Client: The target is an elongation factor EFG domain-containing protein from Candidatus Lokiarchaeota archaeon.

Target sequence: MILICIEFSPFGEMVEIDAQLVLLEPIYQTTIQIPPELIKKALNLLAKYQLKVNKVFQDNEYQTLIDFFMPVRYAMDFTEDIRNKTSGRAFWQNIFHSFQPVPSDIMDTIISDIRFRKGLSW

Starting nanobody, numbered sequentially: QVQLQESGGGLVQAGGSLRLSCAASGNIDDFKLLGWYRQAPGKEREFVAGIRGGGTRYADSVKGRFTISRDNAKNTVYLQMNSLKPEDTAVYYCAAGVSRYYFNYWGQGTQVTVSS

Predicted starting complex, target first:
Amino acid sequence: MILICIEFSPFGEMVEIDAQLVLLEPIYQTTIQIPPELIKKALNLLAKYQLKVNKVFQDNEYQTLIDFFMPVRYAMDFTEDIRNKTSGRAFWQNIFHSFQPVPSDIMDTIISDIRFRKGLSW
Amino acid sequence: QVQLQESGGGLVQAGGSLRLSCAASGNIDDFKLLGWYRQAPGKEREFVAGIRGGGTRYADSVKGRFTISRDNAKNTVYLQMNSLKPEDTAVYYCAAGVSRYYFNYWGQGTQVTVSS
Repeated sequence: MILICIEFSPFGEMVEIDAQLVLLEPIYQTTIQIPPELIKKALNLLAKYQLKVNKVFQDNEYQTLIDFFMPVRYAMDFTEDIRNKTSGRAFWQNIFHSFQPVPSDIMDTIISDIRFRKGLSW
Repeated sequence: QVQLQESGGGLVQAGGSLRLSCAASGNIDDFKLLGWYRQAPGKEREFVAGIRGGGTRYADSVKGRFTISRDNAKNTVYLQMNSLKPEDTAVYYCAAGVSRYYFNYWGQGTQVTVSS
């Protein structure tokens, strides 16, 4: 995660430096390859993860490709879910794309999520 | 697309009880995480209670007083709040996550006010 400090000056000859902490997270560009008859299942799963589709196209009569951006934090759970929803007939490729600011609603849960993931309190 | 709607908030005297409900428009069996957060004025939103799999977890400040539960048939998550204190006054948010690690659906919040 990368911290970005934003400096601003109120105006005039004095520059007042205000540091703003912004958490960044890595983003994959993900491509899913599935049989065309399973496209609705894949799009429904993307919608549940609130992921926006970049592109959908039929590569051939046997394969449809879905391209989208996905935060790395979802990758393990999403991969397991798409495999289950498609009965193992999905293939996928993740390529690092960028760092993007963590959504504000997620920032509030980061500490609690660390505790859940470790499972020490469950 | 899933929507979460809280209900059951209100004004209650210290020592009293309230039960919050969170109705989901989708199937709550699809969520790996369910939980409640709260935000008092001027403070950061804080974790209150959560369910992951068969386990529950509580913030230290509410342990023993609050109970989180779910009713899959009613598609609803509950927060039973007993022995309420003025410091429990906050807007309470229902949350759900399709991932084991992150909440990605949030309700609009319901106000709970505990008077002395």

Consultant: All structures and binding outcomes here are computational predictions, not assay results.

Client: The first round makes R52I and N104Q in the nanobody. R52 in CDR2 rests on target W122, and N104 in CDR3 hydrogen-bonds to target Q50 and the K48 backbone. Do these changes reduce affinity?

Consultant: Yes, predicted affinity falls sharply, and no reliable pose emerges. Glutamine may be too long for those hydrogen bonds, though R52I could also be responsible. The starting design remains the template, our best so far.

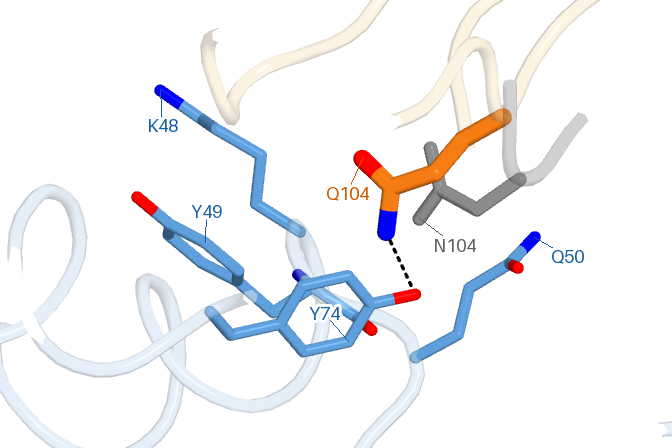
N104Q near target K48, Q50 and Y74, with the old side chain gray, the new one orange and target residues blue. Here and below, any dashes link polar atoms that lie close in one sampled model; the text goes by what most predictions agree on, which may be fewer bonds.

Client: Y101 in CDR3 lies against target R117. Does Y101K strengthen or weaken the complex?

Consultant: It is predicted to strengthen it, so K101 joins the template. The lysine makes no lasting contact. Elsewhere, binder E44 gains a salt bridge to target R115 and binder V98 a backbone hydrogen bond to target Y49, while binder S99 and W106 each lose a contact. The benefit may be indirect.

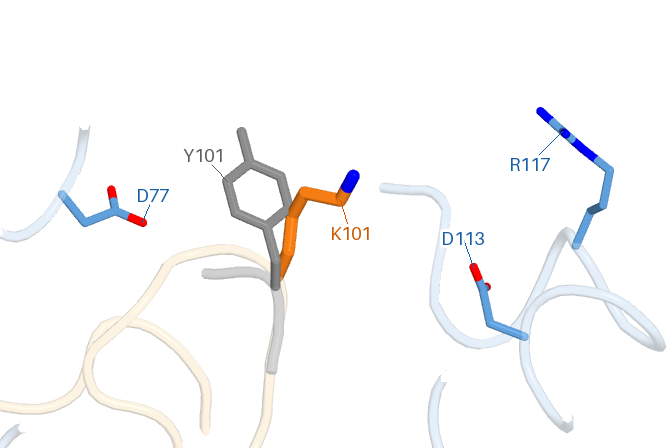
Y101K near target D77, D113 and R117.

Client: F103 in CDR3 only grazes target I106. True or false: F103W would boost affinity.

Consultant: False; computed affinity drops steeply, with no dependable pose. The larger ring may not fit here.

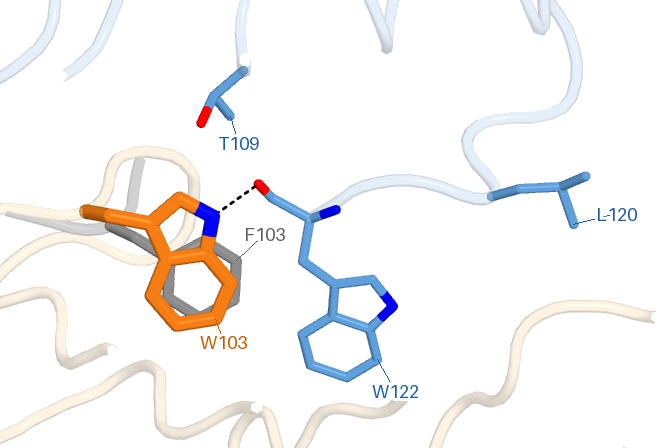
F103W near target T109, L120 and W122.

Client: L33 in CDR1 touches target W122. V98 in CDR3 sits against target K48 and Y49. Is the L33S, V98G variant predicted to be the better binder?

Consultant: No, far worse, and its placement is uncertain. Both changes remove hydrophobic bulk, and glycine may also loosen the loop.

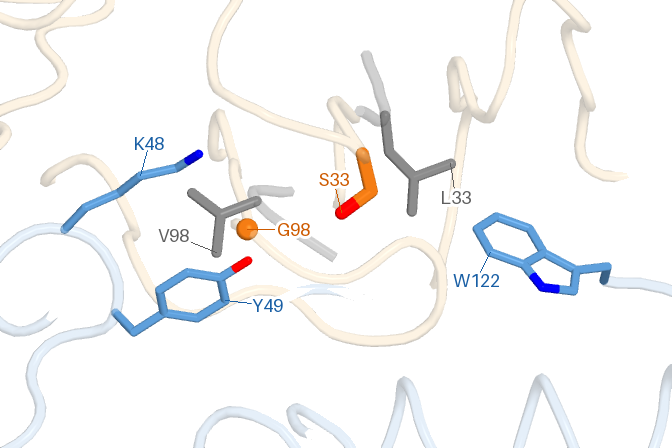
V98G and L33S near target K48, Y49 and W122.

Client: I51 in CDR2 brushes target W122, and Y102 in CDR3 leans on target R73 and I106. Is the I51V, Y102R variant a stronger binder than the template?

Consultant: No, it is modelled as much weaker, without a convincing pose. An arginine beside target R73 could be repelled, but I51V may contribute.

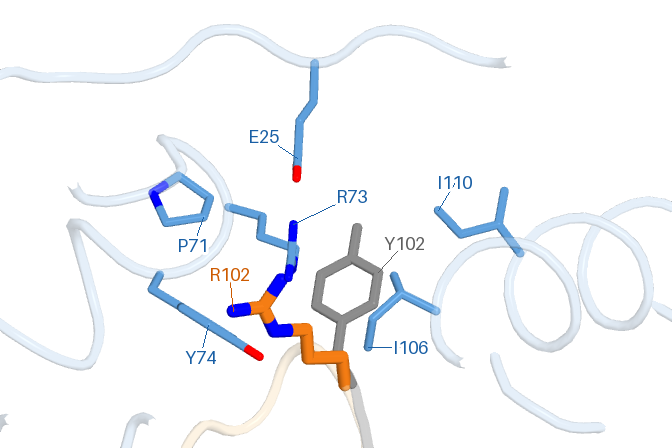
Y102R overlaid on the template's pose, near target R73, Y74 and I106.

Client: Back to binder F103 and its light touch on target I106. Does F103H give better affinity than the template has?

Consultant: No, poorer predicted affinity. Histidine skims target I106 and T109, and binder L33 loses contact with target W122. Perhaps phenylalanine's size and nonpolar character help support the loop.

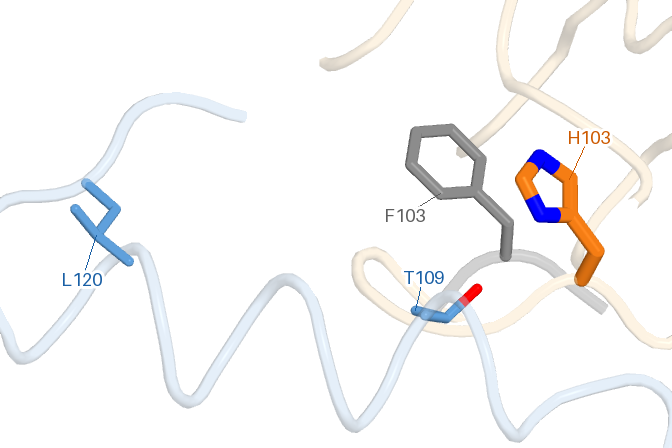
F103H near target T109 and L120.

Client: D30 in CDR1 forms a salt bridge with target K48, and binder I51 is just within reach of target W122. Do D30Y and I51D reduce affinity?

Consultant: Yes, expected affinity plunges, and no pose is trustworthy. Tyrosine gives up the charge pairing, while aspartate puts charge at a normally buried position. Either could hurt.

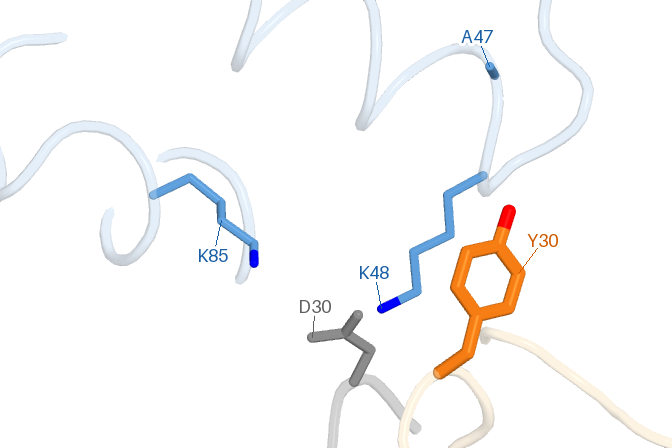
D30Y near target A47, K48 and K85.

Client: Now D30Y, again replacing target K48's partner, comes with R100F. R100 in CDR3 makes salt bridges to target D77 and E80. Does this strengthen or weaken the complex?

Consultant: It weakens it greatly in the prediction, leaving no settled pose. Neutral rings probably cannot replace salt bridges, although neither change is seen alone.

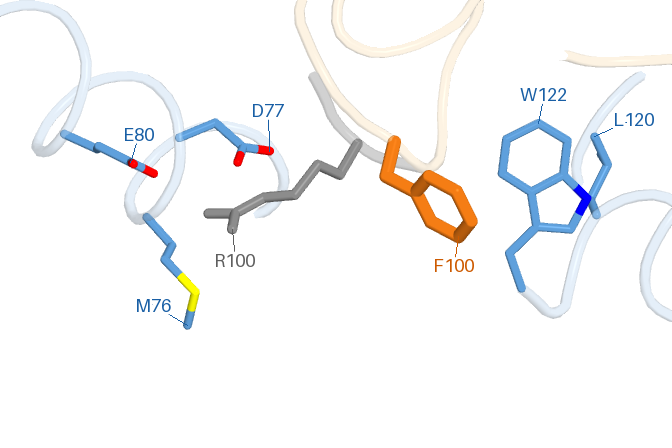
R100F overlaid on the template's pose, near target M76, D77 and E80.

Client: K32 in CDR1 touches target D77 and pairs with D81, while binder V98 lies on target K48 and Y49. True or false: K32R with V98M would boost affinity.

Consultant: True, predicted affinity goes up, and both enter the template. R32 bridges to target D77, E80 and D81 and hydrogen-bonds to Y49. M98 keeps the packing but loses the backbone hydrogen bond. Arginine's broad charged tip plausibly suits this acidic cluster, though methionine may share the credit.

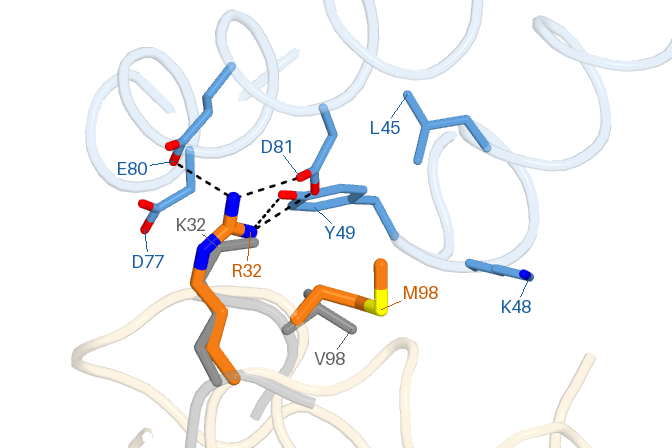
K32R and V98M near target K48, Y49, D77, E80 and D81.

Client: Binder R32 holds that cluster, and binder N104 bonds to target K48 and Q50. Is the R32L, N104R variant predicted to be the better binder?

Consultant: No, much worse, with no credible pose. Leucine cannot form salt bridges, and arginine may overshoot asparagine's short hydrogen bonds.

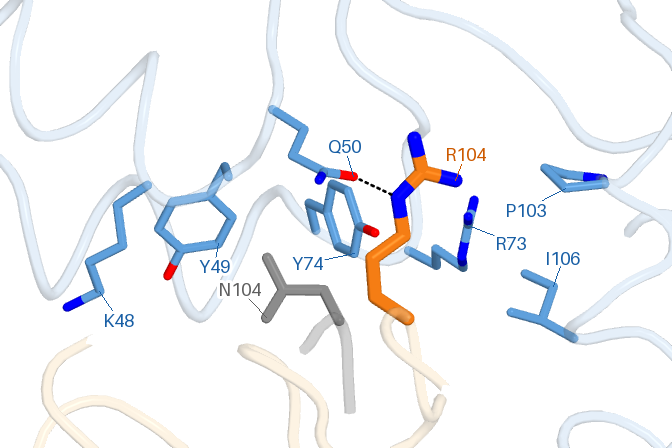
N104R near target K48, Q50 and Y74.

Client: Binder R32 and R100 both pair with target D77 and E80. Is the R32K, R100S variant a stronger binder than the template?

Consultant: No, it is computed to be far weaker. K32 keeps only the bridge to target D81. S100 and binder S99 hydrogen-bond to target D77, but these neutral contacts apparently cannot make up for the lost charge pairs.

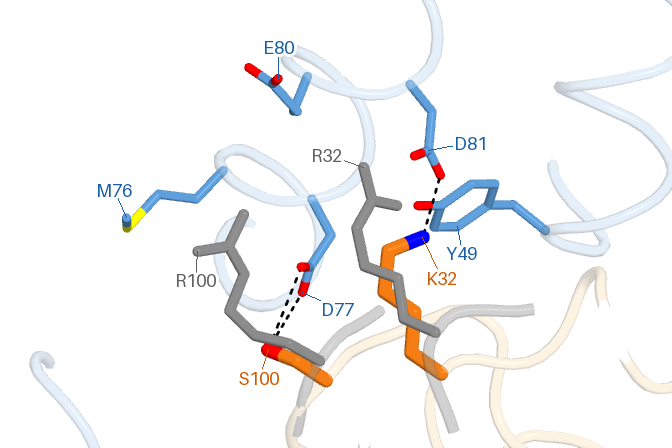
R32K and R100S near target D77, E80 and D81.

Client: Binder L33 meets target W122, and R57 in CDR2 lies along target S121 and W122. Do L33F and R57H give better affinity than the template has?

Consultant: No, predicted affinity is far poorer, and the pose is unresolved. Phenylalanine might crowd its neighbors, or histidine might lack arginine's reach.

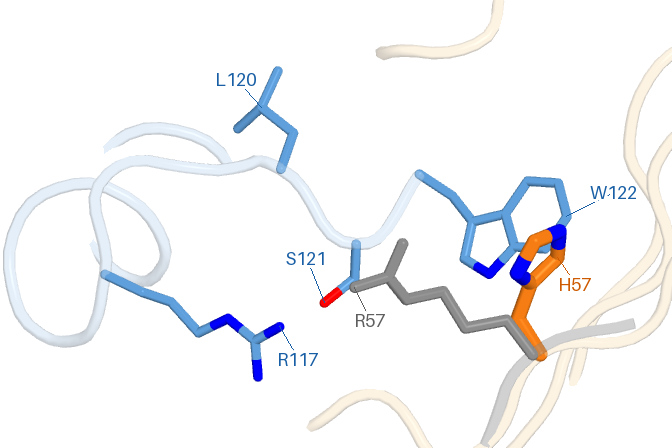
R57H overlaid on the template's pose, near target R117, S121 and W122.

Client: Next come L33I, at that same W122 contact, and S99T in CDR3, where serine nestles against target Y74 and D77. Do they reduce affinity?

Consultant: No, modelled affinity increases, and the template takes both. I33 has no steady target contact, and T99 keeps serine's partners. Branched side chains might stiffen the loops, but the contacts do not explain the gain.

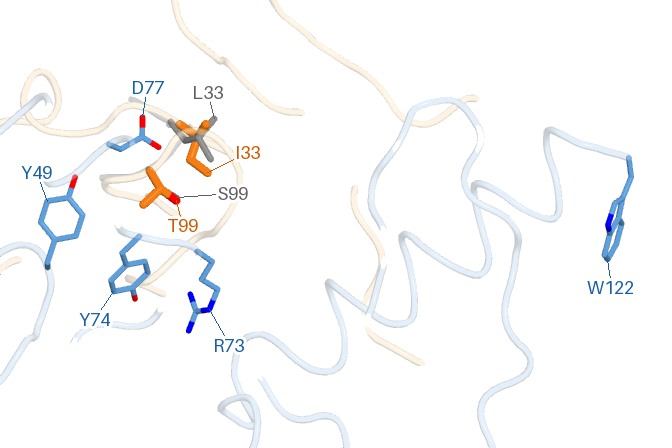
S99T and L33I near target Y74, D77 and W122.

Client: Binder D30 pairs with target K48. Y105 in CDR3 covers target K48 and Q50 and hydrogen-bonds to the K48 backbone. Do D30E and Y105V strengthen or weaken the complex?

Consultant: They are expected to weaken it. E30 preserves the salt bridge, but V105 hardly reaches target Q50. Binder N104 loses a hydrogen bond to Q50, and binder E44 nears the like-charged target D108. Losing tyrosine seems the likelier cause, though it is not isolated.

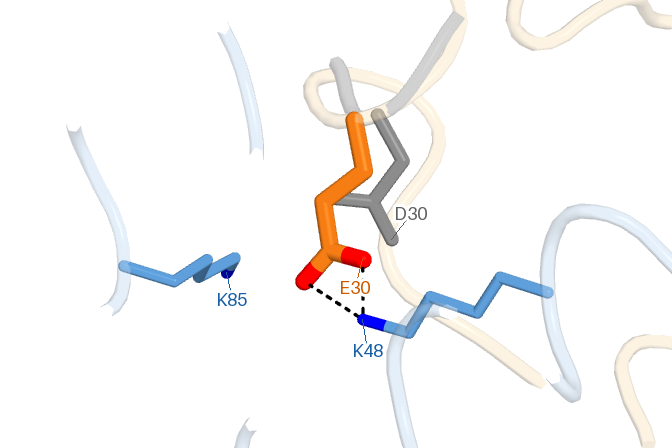
D30E near target K48 and K85.

Client: Binder T99 sits against target Y74 and D77, and binder Y102 against target R73. True or false: T99L with Y102F would boost affinity.

Consultant: False; predicted affinity goes far down, with no reliable pose. Both changes remove a hydroxyl near charged residues, and leucine may be too bulky.

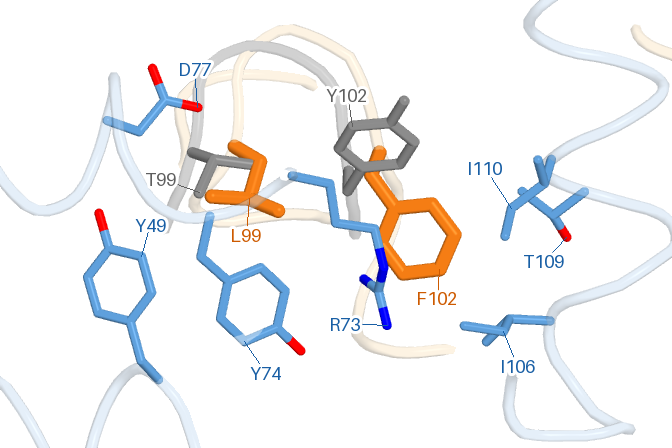
Y102F and T99L near target R73, Y74 and D77.

Client: G50 in CDR2 has no regular target contact. Is the G50S variant predicted to be the better binder?

Consultant: No, comparable, so the template keeps glycine. Binder R45 gains a hydrogen bond to the target D105 backbone, but serine itself stays clear of the target, which probably explains the indifference.

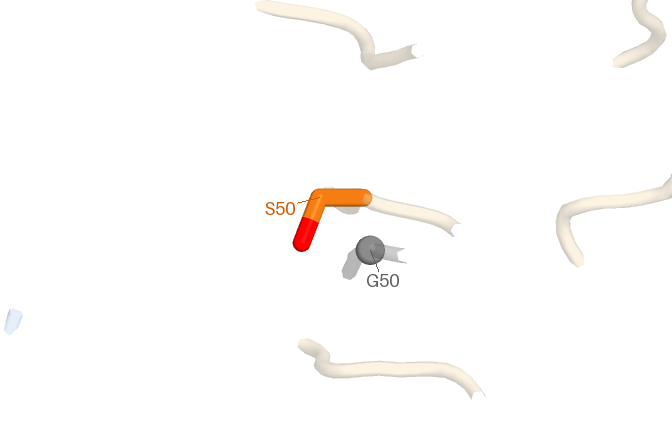
G50S, with no target residue close enough to draw.

Client: Binder R32 engages target Y49, D77, E80 and D81. Is the R32Y variant a stronger binder than the template?

Consultant: No, it is predicted to be far weaker, and no firm pose appears. This lone change suggests that the acidic cluster needs a positive partner here.

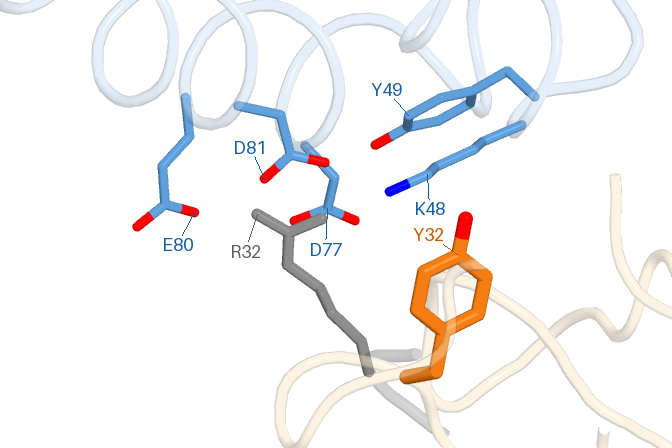
R32Y overlaid on the template's pose, near target Y49, D77, E80 and D81.

Client: Which design is best overall?

Consultant: The one carrying K32R, L33I, V98M, S99T and Y101K. It is predicted to bind far better than the start, with moderate confidence in its interface.

Final sequence: QVQLQESGGGLVQAGGSLRLSCAASGNIDDFRILGWYRQAPGKEREFVAGIRGGGTRYADSVKGRFTISRDNAKNTVYLQMNSLKPEDTAVYYCAAGMTRKYFNYWGQGTQVTVSS

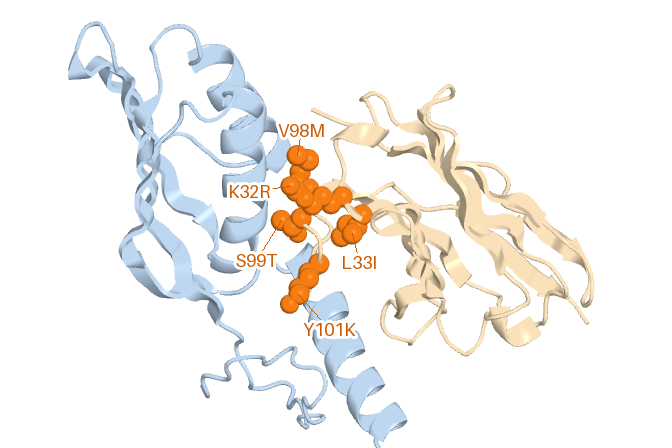
The final complex, with the target pale blue, the binder pale orange and changed side chains as orange spheres.

Client: What does this target want from a binder?

Consultant: The predictions favor arginines at binder positions 32 and 100, facing the target's acidic D77, E80 and D81. Around target K48, Y49 and Q50, they favor an acid at binder position 30, hydrophobic packing at 98, asparagine at 104 and tyrosine at 105. A small hydroxyl-bearing residue at 99 suits target Y74 and D77, and tyrosine at 102 suits target R73. Framework E44 and W106 add contacts with target R115 and D105.

They argue against neutralizing either arginine, or replacing binder F103 with tryptophan or histidine despite its scant contact. Most other preferences rest on paired changes, so they are more tentative.